A tryptophan on a helix sits beside an open strand edge in the target, an alpha/beta hydrolase fold-3 domain-containing protein from an unclassified Pseudogymnoascus.

Target sequence: MDSPKYSKFDISAVTYKVVNGKDIKAYVLTPKNIPSGNHPIVVKFHGGFFVSGNSLYPDWYPQWSLDYCLLHSAIIVTGDYRLLPEAAGAEIYEDVSDVWDWIRNHLQPHLDSSKPGVQADFDKILLQGESAGGAISIVSALSQLKVVLTWVTHRLLRGRMKEKVVD

Starting minibinder, 67 residues: SRIIVVINKGGSDEPDLVIELEREDDRLRVIIVSPNGSRELDIDLRESSDEEVLSEIMSGVRAVLNS

Predicted starting complex, target first:
């Protein structure tokens, strides 16, 4: 999604998985003047209570986070994930896990092509979550530290999905 | 190994919560910070299931947000 809010960034869209013939996208944002060298990574998960939203919706992307990334020349990765009720909570977590697999395995090759000389520093990862995306961010951190298994993430997401949603 | 999580309400201009997670071997240190207060957890991963770790962290988050 194109917006003046992102005007100081170059945005690349990538497909990190295909489900039922539909691409699920992630976006890599780099400051337009990003220098060669090692750069921290900011991984962001959007809000919307698992029922709405997407990665680059401008009203839900906080300006302070973009300002932080410009100040520190951080590389931003933010992935879409499937939503309730069409997807189950387990499938949402699978999407989140698949975004992390893409980050670990394919972010640097993508940068080598799109931003030669820019290196992602996997020792400097900051996670950012908006509202319900906060739960995803906490579980992602635990998973990336090898503290918890993927199925535990599913249970956390289920805890956020109150029974009142079911009709 | 250390990861920082920043959480804010949708549309907020500032972070509502910062969580630092640092794992050394079988210990997990968690520092939870908001404008209203902070809490530190030190979790022995040998003594806690995945579910207990998540529950303890979420309980700490709720305590900080309600203080």
């Amino acid at each position: 999604m194109d917006s003046p809010k992102y005007s100081k960034f170059d945005i690349s869209a990538v497909t990190y998985k295909v489900v039922n013939g539909k691409d699920i996208k992630a976006y890599v944002l780099t400051p337009k003047n990003i220098p060669s060298g090692n750069h921290p990574i900011v991984v962001k998960f959007h809000g919307g209570f698992f029922v709405s939203g997407n990665s680059l919706y401008p009203d839900w992307y906080p300006q302070w986070s973009l300002d932080y990334c410009l100040l520190h020349s951080a590389i931003i990765v933010t992935g879409d994930y499937r939503l309730l009720p069409e997807a189950a909570g387990a499938e949402i977590y699978e999407d989140v896990s698949d975004v992390w697999d893409w980050i670990r395995n394919h972010l640097q090759p993508h940068l080598d092509s799109s931003k030669p000389g820019v290196q992602a520093d996997f020792d400097k990862i900051l996670l950012q979550g908006e509202s319900a995306g906060g739960a995803i961010s906490i579980v992602s951190a635990l998973s990336q530290l090898k503290v918890v298994l993927t199925w535990v993430t599913h249970r956390l997401l289920r805890g956020r999905m109150k029974e009142k949603v079911v009709d | 190994s250390r990861i920082i999580v920043v959480i804010n309400k949708g549309g907020s201009d500032e972070p509502d919560l910062v969580i630092e997670l640092e794992r050394e071997d079988d210990r997990l240190r968690v520092i939870i910070v908001s404008p209203n207060g902070s809490r530190e957890l030190d979790i022995d991963l040998r003594e806690s299931s995945d579910e207990e770790v998540l529950s303890e962290i979420m309980s700490g988050v709720r305590a900080v947000l309600n203080s």

That tryptophan, W64, lay against binder residues V6, N8 and P15. The binder's first strand paired with the target backbone at L127, G129 and S131, while its second strand covered the target helix bearing I138 and L142. Its third strand and its helix reached the target loop around V147.

Every structure and binding effect described here was computed, and however reasonable it looks, none was measured. Each trial introduced mutations into the template, meaning the best binder design so far.

Trial 1 combined N8D, I19V, R23F and L45K, and this variant was predicted to be a weaker binder than the template. D8 placed a negative charge near target E130, where asparagine had formed a hydrogen bond. F23 gave up the arginine's bonds to the target backbone at L145 and K146, V19 scarcely reached target I138, and K45 left target V147. The binder also shifted, and any of these changes may have contributed.

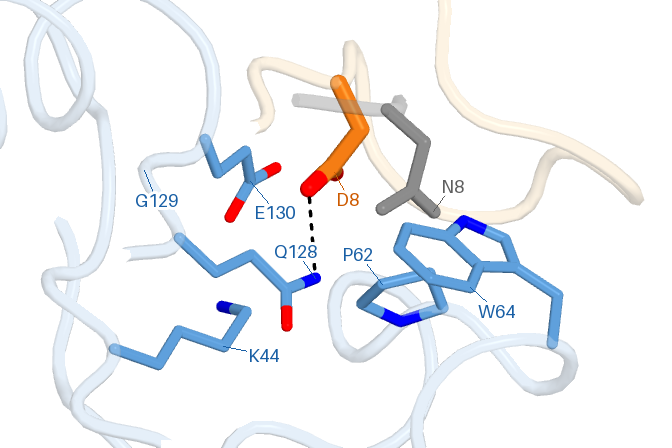
N8D near target W64, Q128 and E130, with the old binder laid onto the new pose, the old side chain gray, the new one orange and target residues blue. The close-ups each come from a single predicted structure, whose polar contacts are dashed; the discussion ignores those that don't recur across predictions.

Trial 2 compared I4P, V6A and L21F with the template, and the computed outcome was positive for binding. Where leucine had met only target L142, F21 also covered A141 and L145, so the broader ring plausibly suited this nonpolar helix face. P4 and A6 preserved the strand pairing, proline presumably through its carbonyl, although A6 no longer reached target L126. No mutation could be credited alone, and all three entered the template.

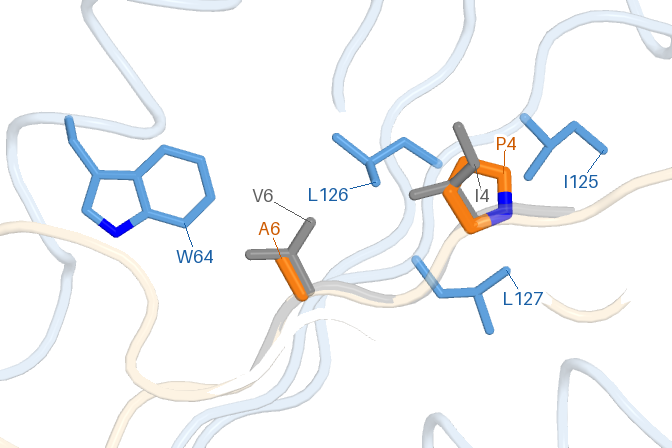
V6A and I4P beside target W64, L126 and L127.

When I3Y, V5L, L28W and E51W were applied in trial 3, predicted binding went down sharply. No reliable placement of the binder emerged, so the new contacts were unknown. In the template, I3 and V5 had nestled against target L127 and L28 against target V147, sites that may have lacked room for these replacements.

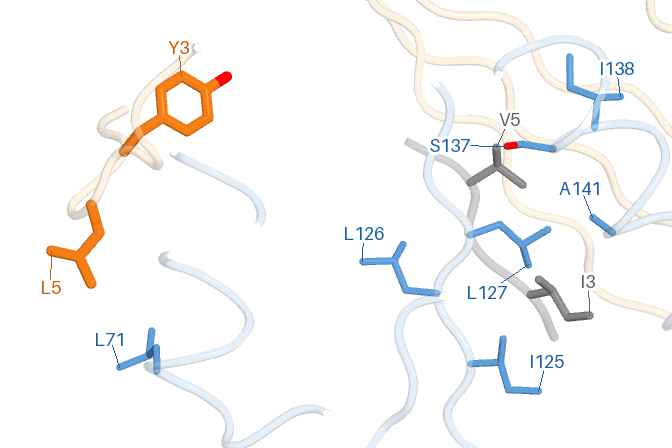
I3Y and V5L, overlaid on the earlier pose, near target L127, S137 and A141.

In trial 4, L28V and D50I produced far looser modelled binding than the template, again without a trustworthy pose. Binder L28 had rested on target V147, and D50 had hydrogen-bonded to the target backbone at L149. Shortening the first and making the second nonpolar may have released this loop.

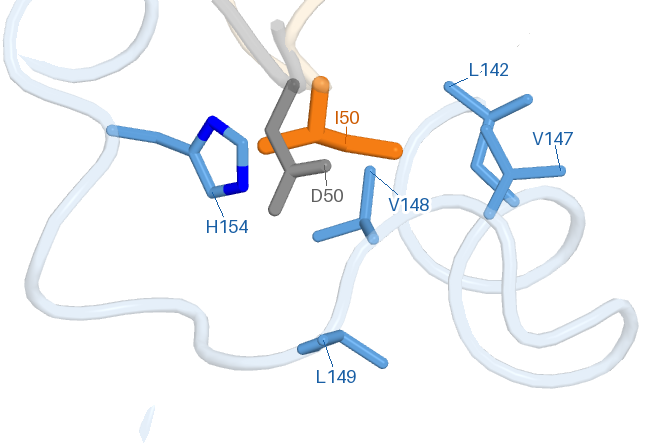
D50I, overlaid on the earlier pose, near target V147, V148 and L149.

With D50Q and I57V, the variant in trial 5 was predicted to be a stronger binder. Q50 kept the hydrogen bond to the target's L149 backbone, and its longer side chain also lay against V148 and L149. V57 lost the isoleucine's contact with target L142 and only grazed I138. Glutamine offered the readier explanation, but the two were not tested separately, and both were carried forward.

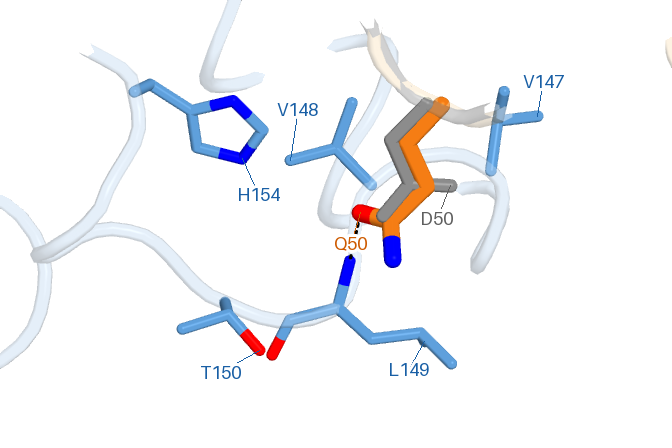
D50Q beside target V148, L149 and T150.

Trial 6 set K9L, D13P and N36R against the template, and the computed outcome was flat. All three lay in binder loops. Before and after, position 9 merely brushed target S131, position 13 brushed target W64, and position 36 had no lasting contact. The template stayed as it was.

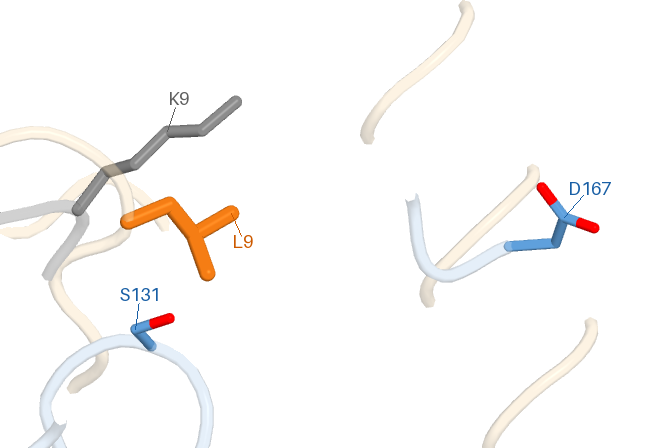
K9L near target S131 and D167.

When trial 7 applied K9L with E22V, I32F and S67A, predicted binding went up. L9 still only skimmed target S131, and the other three positions made no consistent contact in either form. Elsewhere, binder Q50 gained a hydrogen bond to the target backbone at T150, while binder N8 and E51 drew back from target W64 and L156. The contacts did not clearly explain the gain. All four mutations joined the template.

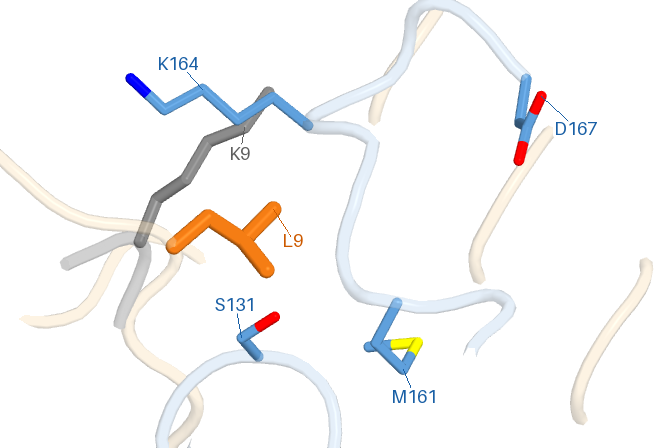
K9L with target S131, M161, K164 and D167.

In trial 8, P4I, R39K, E47R and Q50E gave looser predicted binding and were not kept. I4 made the same contacts as proline, and positions 39 and 47 remained off the interface. E50 held the target backbone at L149 but lost T150, perhaps because glutamate cannot donate a hydrogen bond as glutamine can. A salt bridge gained between binder E51 and target R155 evidently did not compensate.

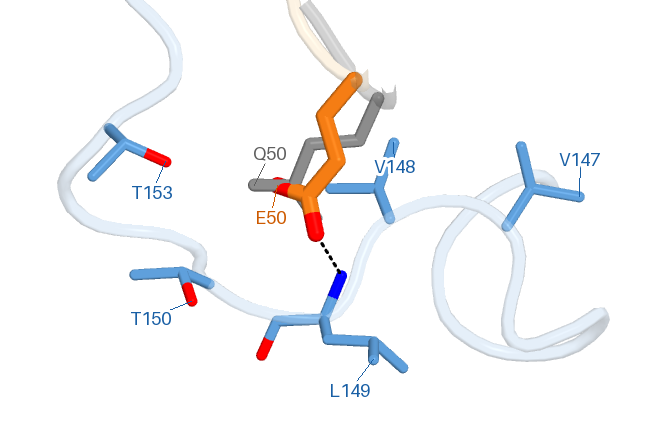
Q50E beside target V148, L149 and T150.

Carrying G37A and S59R, the variant in trial 9 was predicted to bind about as well as the template. Neither position, one in the binder's fourth strand and one in its helix, engaged the target before or after. Binder N8 regained contact with target W64 to no apparent benefit, and the template was retained.

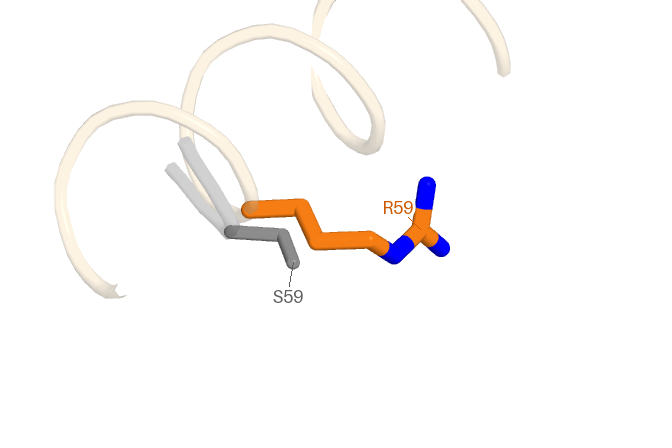
S59R on the binder, with no target residue near enough to draw.

Trial 10 tested V5N, L28F and V61E, and the computed outcome was strongly negative for binding. No dependable pose was found. Binder V5 had sat against target L127 and S137, and V61 at the edge of target I138, so polar replacements probably fitted poorly in these largely nonpolar surroundings. F28 may also have disturbed the fit that leucine had with target V147.

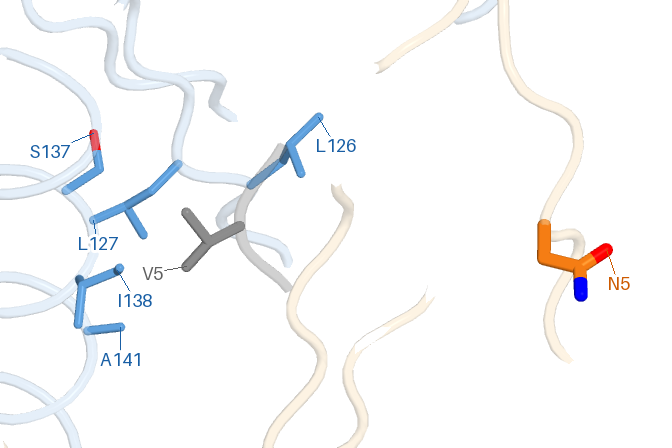
V5N, overlaid on the earlier pose, near target L127, S137 and I138.

Once R23Y and M58K were applied in trial 11, predicted binding fell steeply. Y23 leaned on target L145 but lacked the arginine's hydrogen bonds to the backbone there and at K146. K58, replacing a methionine at the fringe of the interface, bonded to the target backbone at L156. However, binder Q50 lost its bonds to target L149 and T150, suggesting that the hold on that loop had slackened.

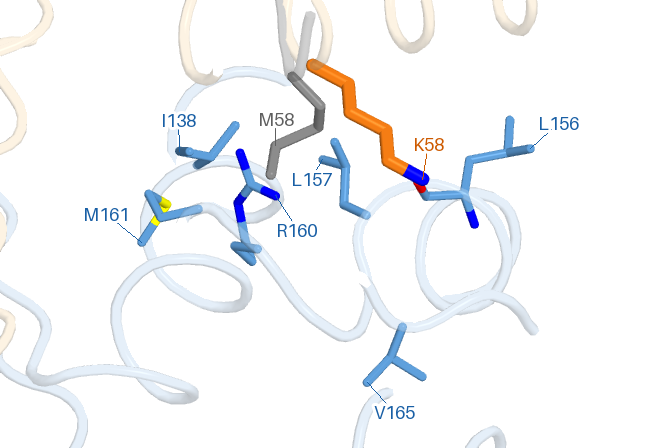
M58K near target I138, L156 and M161.

In trial 12, F21M and E51I produced looser modelled binding than the template. M21 reached the same target residues as phenylalanine and added I138, while position 51 remained marginal. Binder Q50 lost its bond to target T150. Touching more of the helix was not enough, possibly because a flexible chain filled the site less well than a rigid ring.

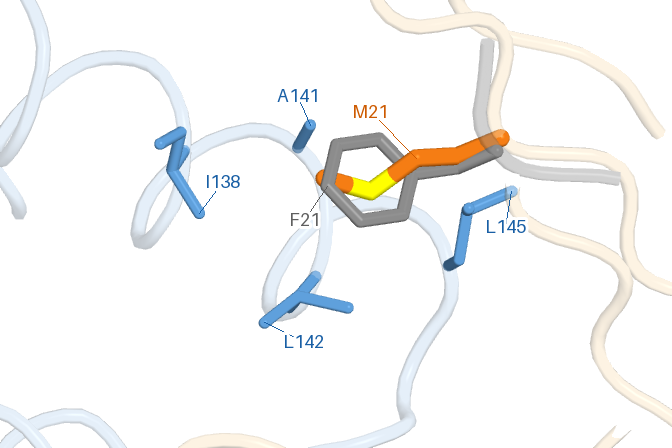
F21M against target I138, A141, L142 and L145.

The trial 13 variant, with P4A, I7R, E14W and L65W, was predicted to be a much weaker binder. I7 had fitted against target G134 and I138, whereas R7 only grazed G129, and a charge seemed ill suited to that nonpolar spot. A4 lost contact with target L126, the binder shifted, and its N8 no longer paired with target G129. Binder W14 did meet the target's W64, but binder W65 found no partner.

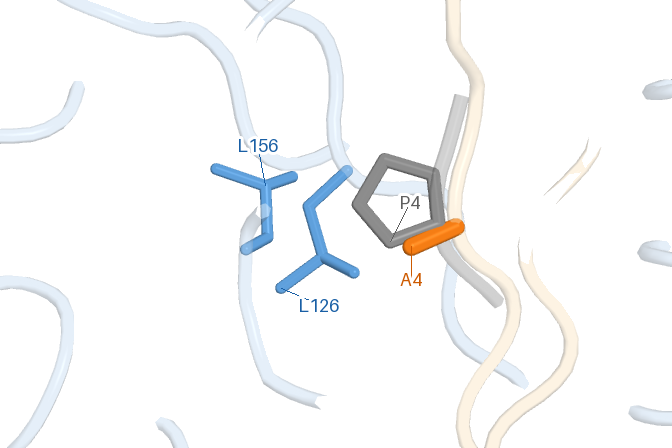
P4A near target L126 and L156, with the old binder laid onto the new pose.

Trial 14 weighed N8Y, P15M and N66F against the template, and the computed result was strongly negative. Y8 spread over target P62 and W64 and hydrogen-bonded to target K44, but lost the backbone bond that asparagine had made with target S131. M15 lay against W64 as proline had, and position 66 stayed clear of the target. The new side-chain contacts may have come at the expense of strand pairing.

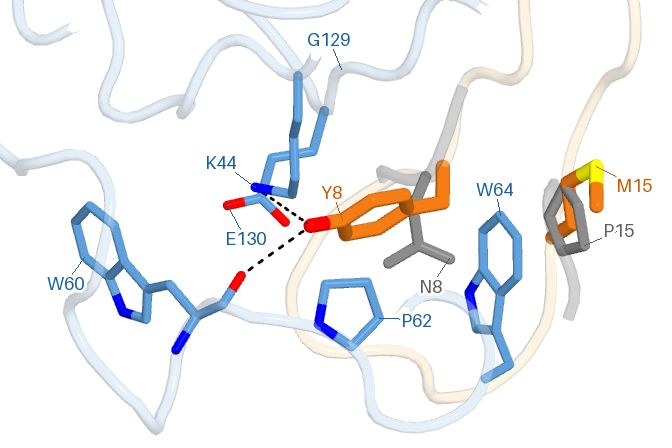
N8Y and P15M among target K44, P62, W64 and E130.

When S1I, P4M and V5M were applied in trial 15, predicted binding dropped a long way, and the binder could not be placed with confidence. All three lay in its first strand, where S1 had been peripheral but P4 and V5 had met target L126 and L127. Like leucine and asparagine earlier, methionine at position 5 may have lacked the compact, branched shape needed there, though none was tried alone.

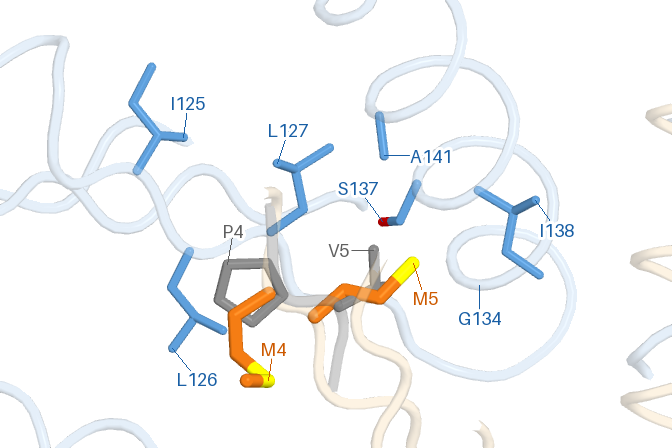
V5M and P4M, overlaid on the earlier pose, near target L126, L127 and S137.

In trial 16, R23E, R62N and N66I gave far looser predicted binding. E23 touched target L145 but made no hydrogen bond to the backbone there or at K146. Arginine can donate to backbone carbonyls, and neither glutamate nor the aromatic residues tried earlier reproduced its bonds. Binder Q50 also let go of target T150, N62 lost a faint contact with target R160, and position 66 remained uninvolved.

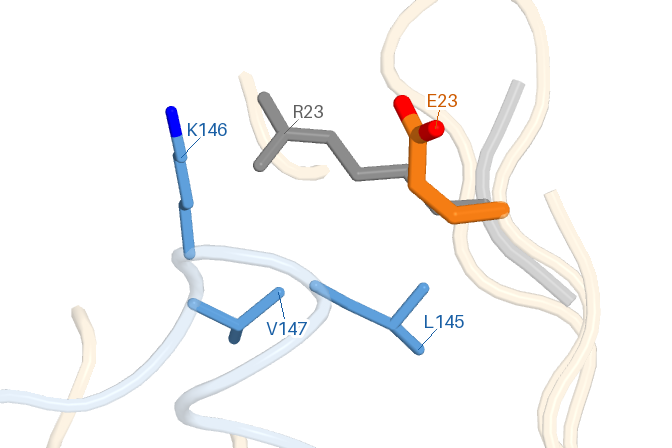
R23E beside target L145, K146 and V147.

With just N8Y and P15M, the trial 17 variant was predicted to be a far weaker binder, so the loss in trial 14 had not required N66F. This time Y8 kept the backbone bonds to target G129 and S131, while M15 lost the proline's contact with target W64. Broken pairing therefore could not explain both results, and it remained unclear which mutation was responsible.

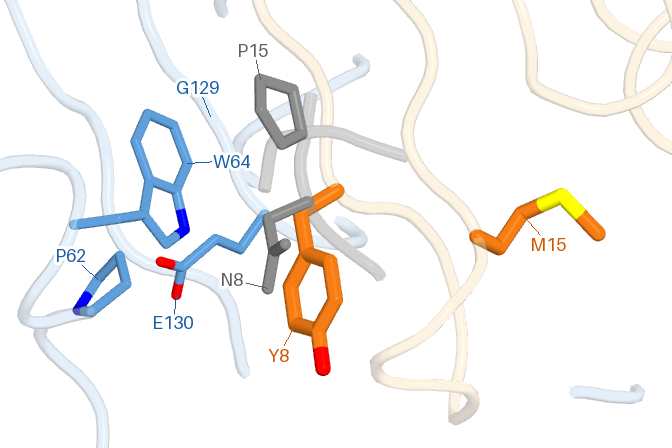
N8Y and P15M near target P62, W64, G129 and E130.

Trial 18 compared E14I, F21L, L28Q and Q50L with the template, and the computed outcome was heavily negative. L21 no longer reached target L145, Q28 left target V147, and L50 could not make the glutamine's hydrogen bonds. All three gathered on target L142 in a shifted pose, while I14 moved from the edge of target W64 to M161. Binder R23 and L45 also lost their partners, pointing to a general release of the target loop.

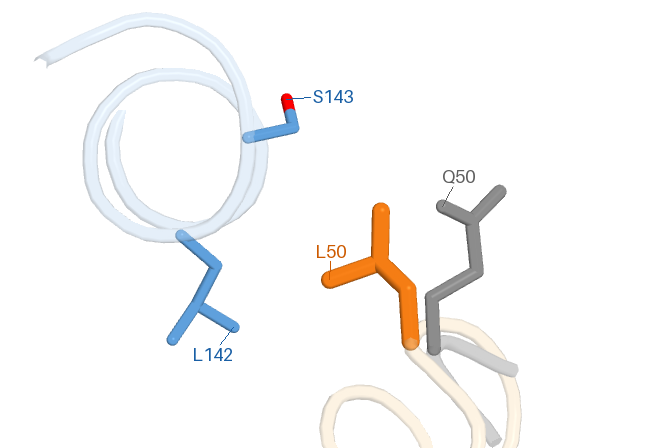
Q50L near target L142 and S143, with the old binder laid onto the new pose.

When trial 19 applied I7Q, N8L, S12Y and E14K, predicted binding went down greatly, and the binder adopted a different pose. Q7 lost the isoleucine's seat on target G134 and I138, and L8 no longer paired with target G129 and S131. L8 and K14 only brushed target W64, and Y12 had no stable contact. Swapping the polar and nonpolar characters of positions 7 and 8 probably unseated the strand.

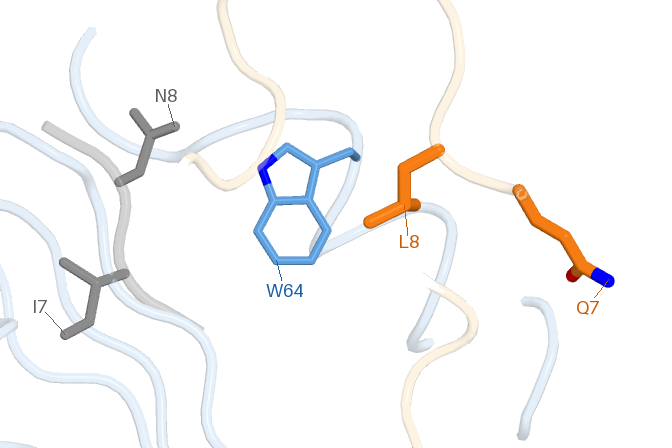
N8L and I7Q with target W64, the old binder laid onto the new pose.

The best design overall came from trial 7 and carried I4P, V6A, K9L, L21F, E22V, I32F, D50Q, I57V and S67A. It was predicted to bind far better than the starting design, through a confidently modelled interface.

Final sequence: SRIPVAINLGGSDEPDLVIEFVREDDRLRVIFVSPNGSRELDIDLRESSQEEVLSEVMSGVRAVLNA

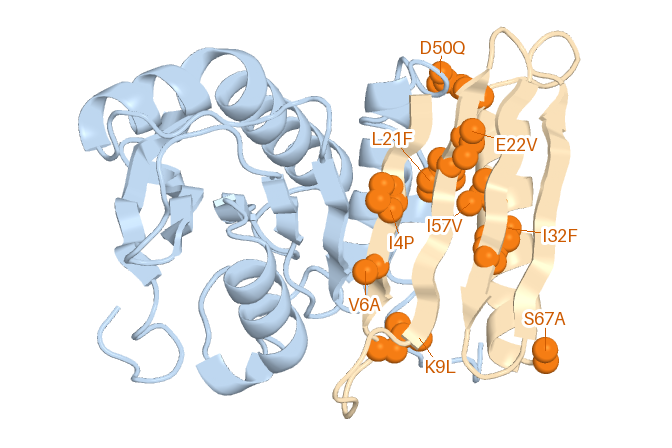
The final complex, with the target pale blue, the binder pale orange and side chains that differ from the start as orange spheres.

For this target, the predictions favored a binder strand whose positions 4, 6 and 8 paired with the target backbone at L127, G129 and S131. Proline, alanine and asparagine served there, with binder P15 resting on target W64. The intervening I3, V5 and I7 supplied branched, nonpolar side chains facing the target helix, and an aromatic F21 covered target A141, L142 and L145.

At the target loop, the predictions favored long hydrogen-bond donors, with binder R23 reaching the backbone at L145 and K146, and binder Q50 at L149 and T150. Leucines at binder positions 28 and 45 covered target V147.

Because mutations came in groups, the warnings about single positions are inferences. The predictions disfavored variants that replaced V5 or L28, put polar residues at position 7, exchanged N8 for an acidic or bulkier residue, or removed the hydrogen bonds made by R23 and Q50. New contacts elsewhere did not make up for those losses.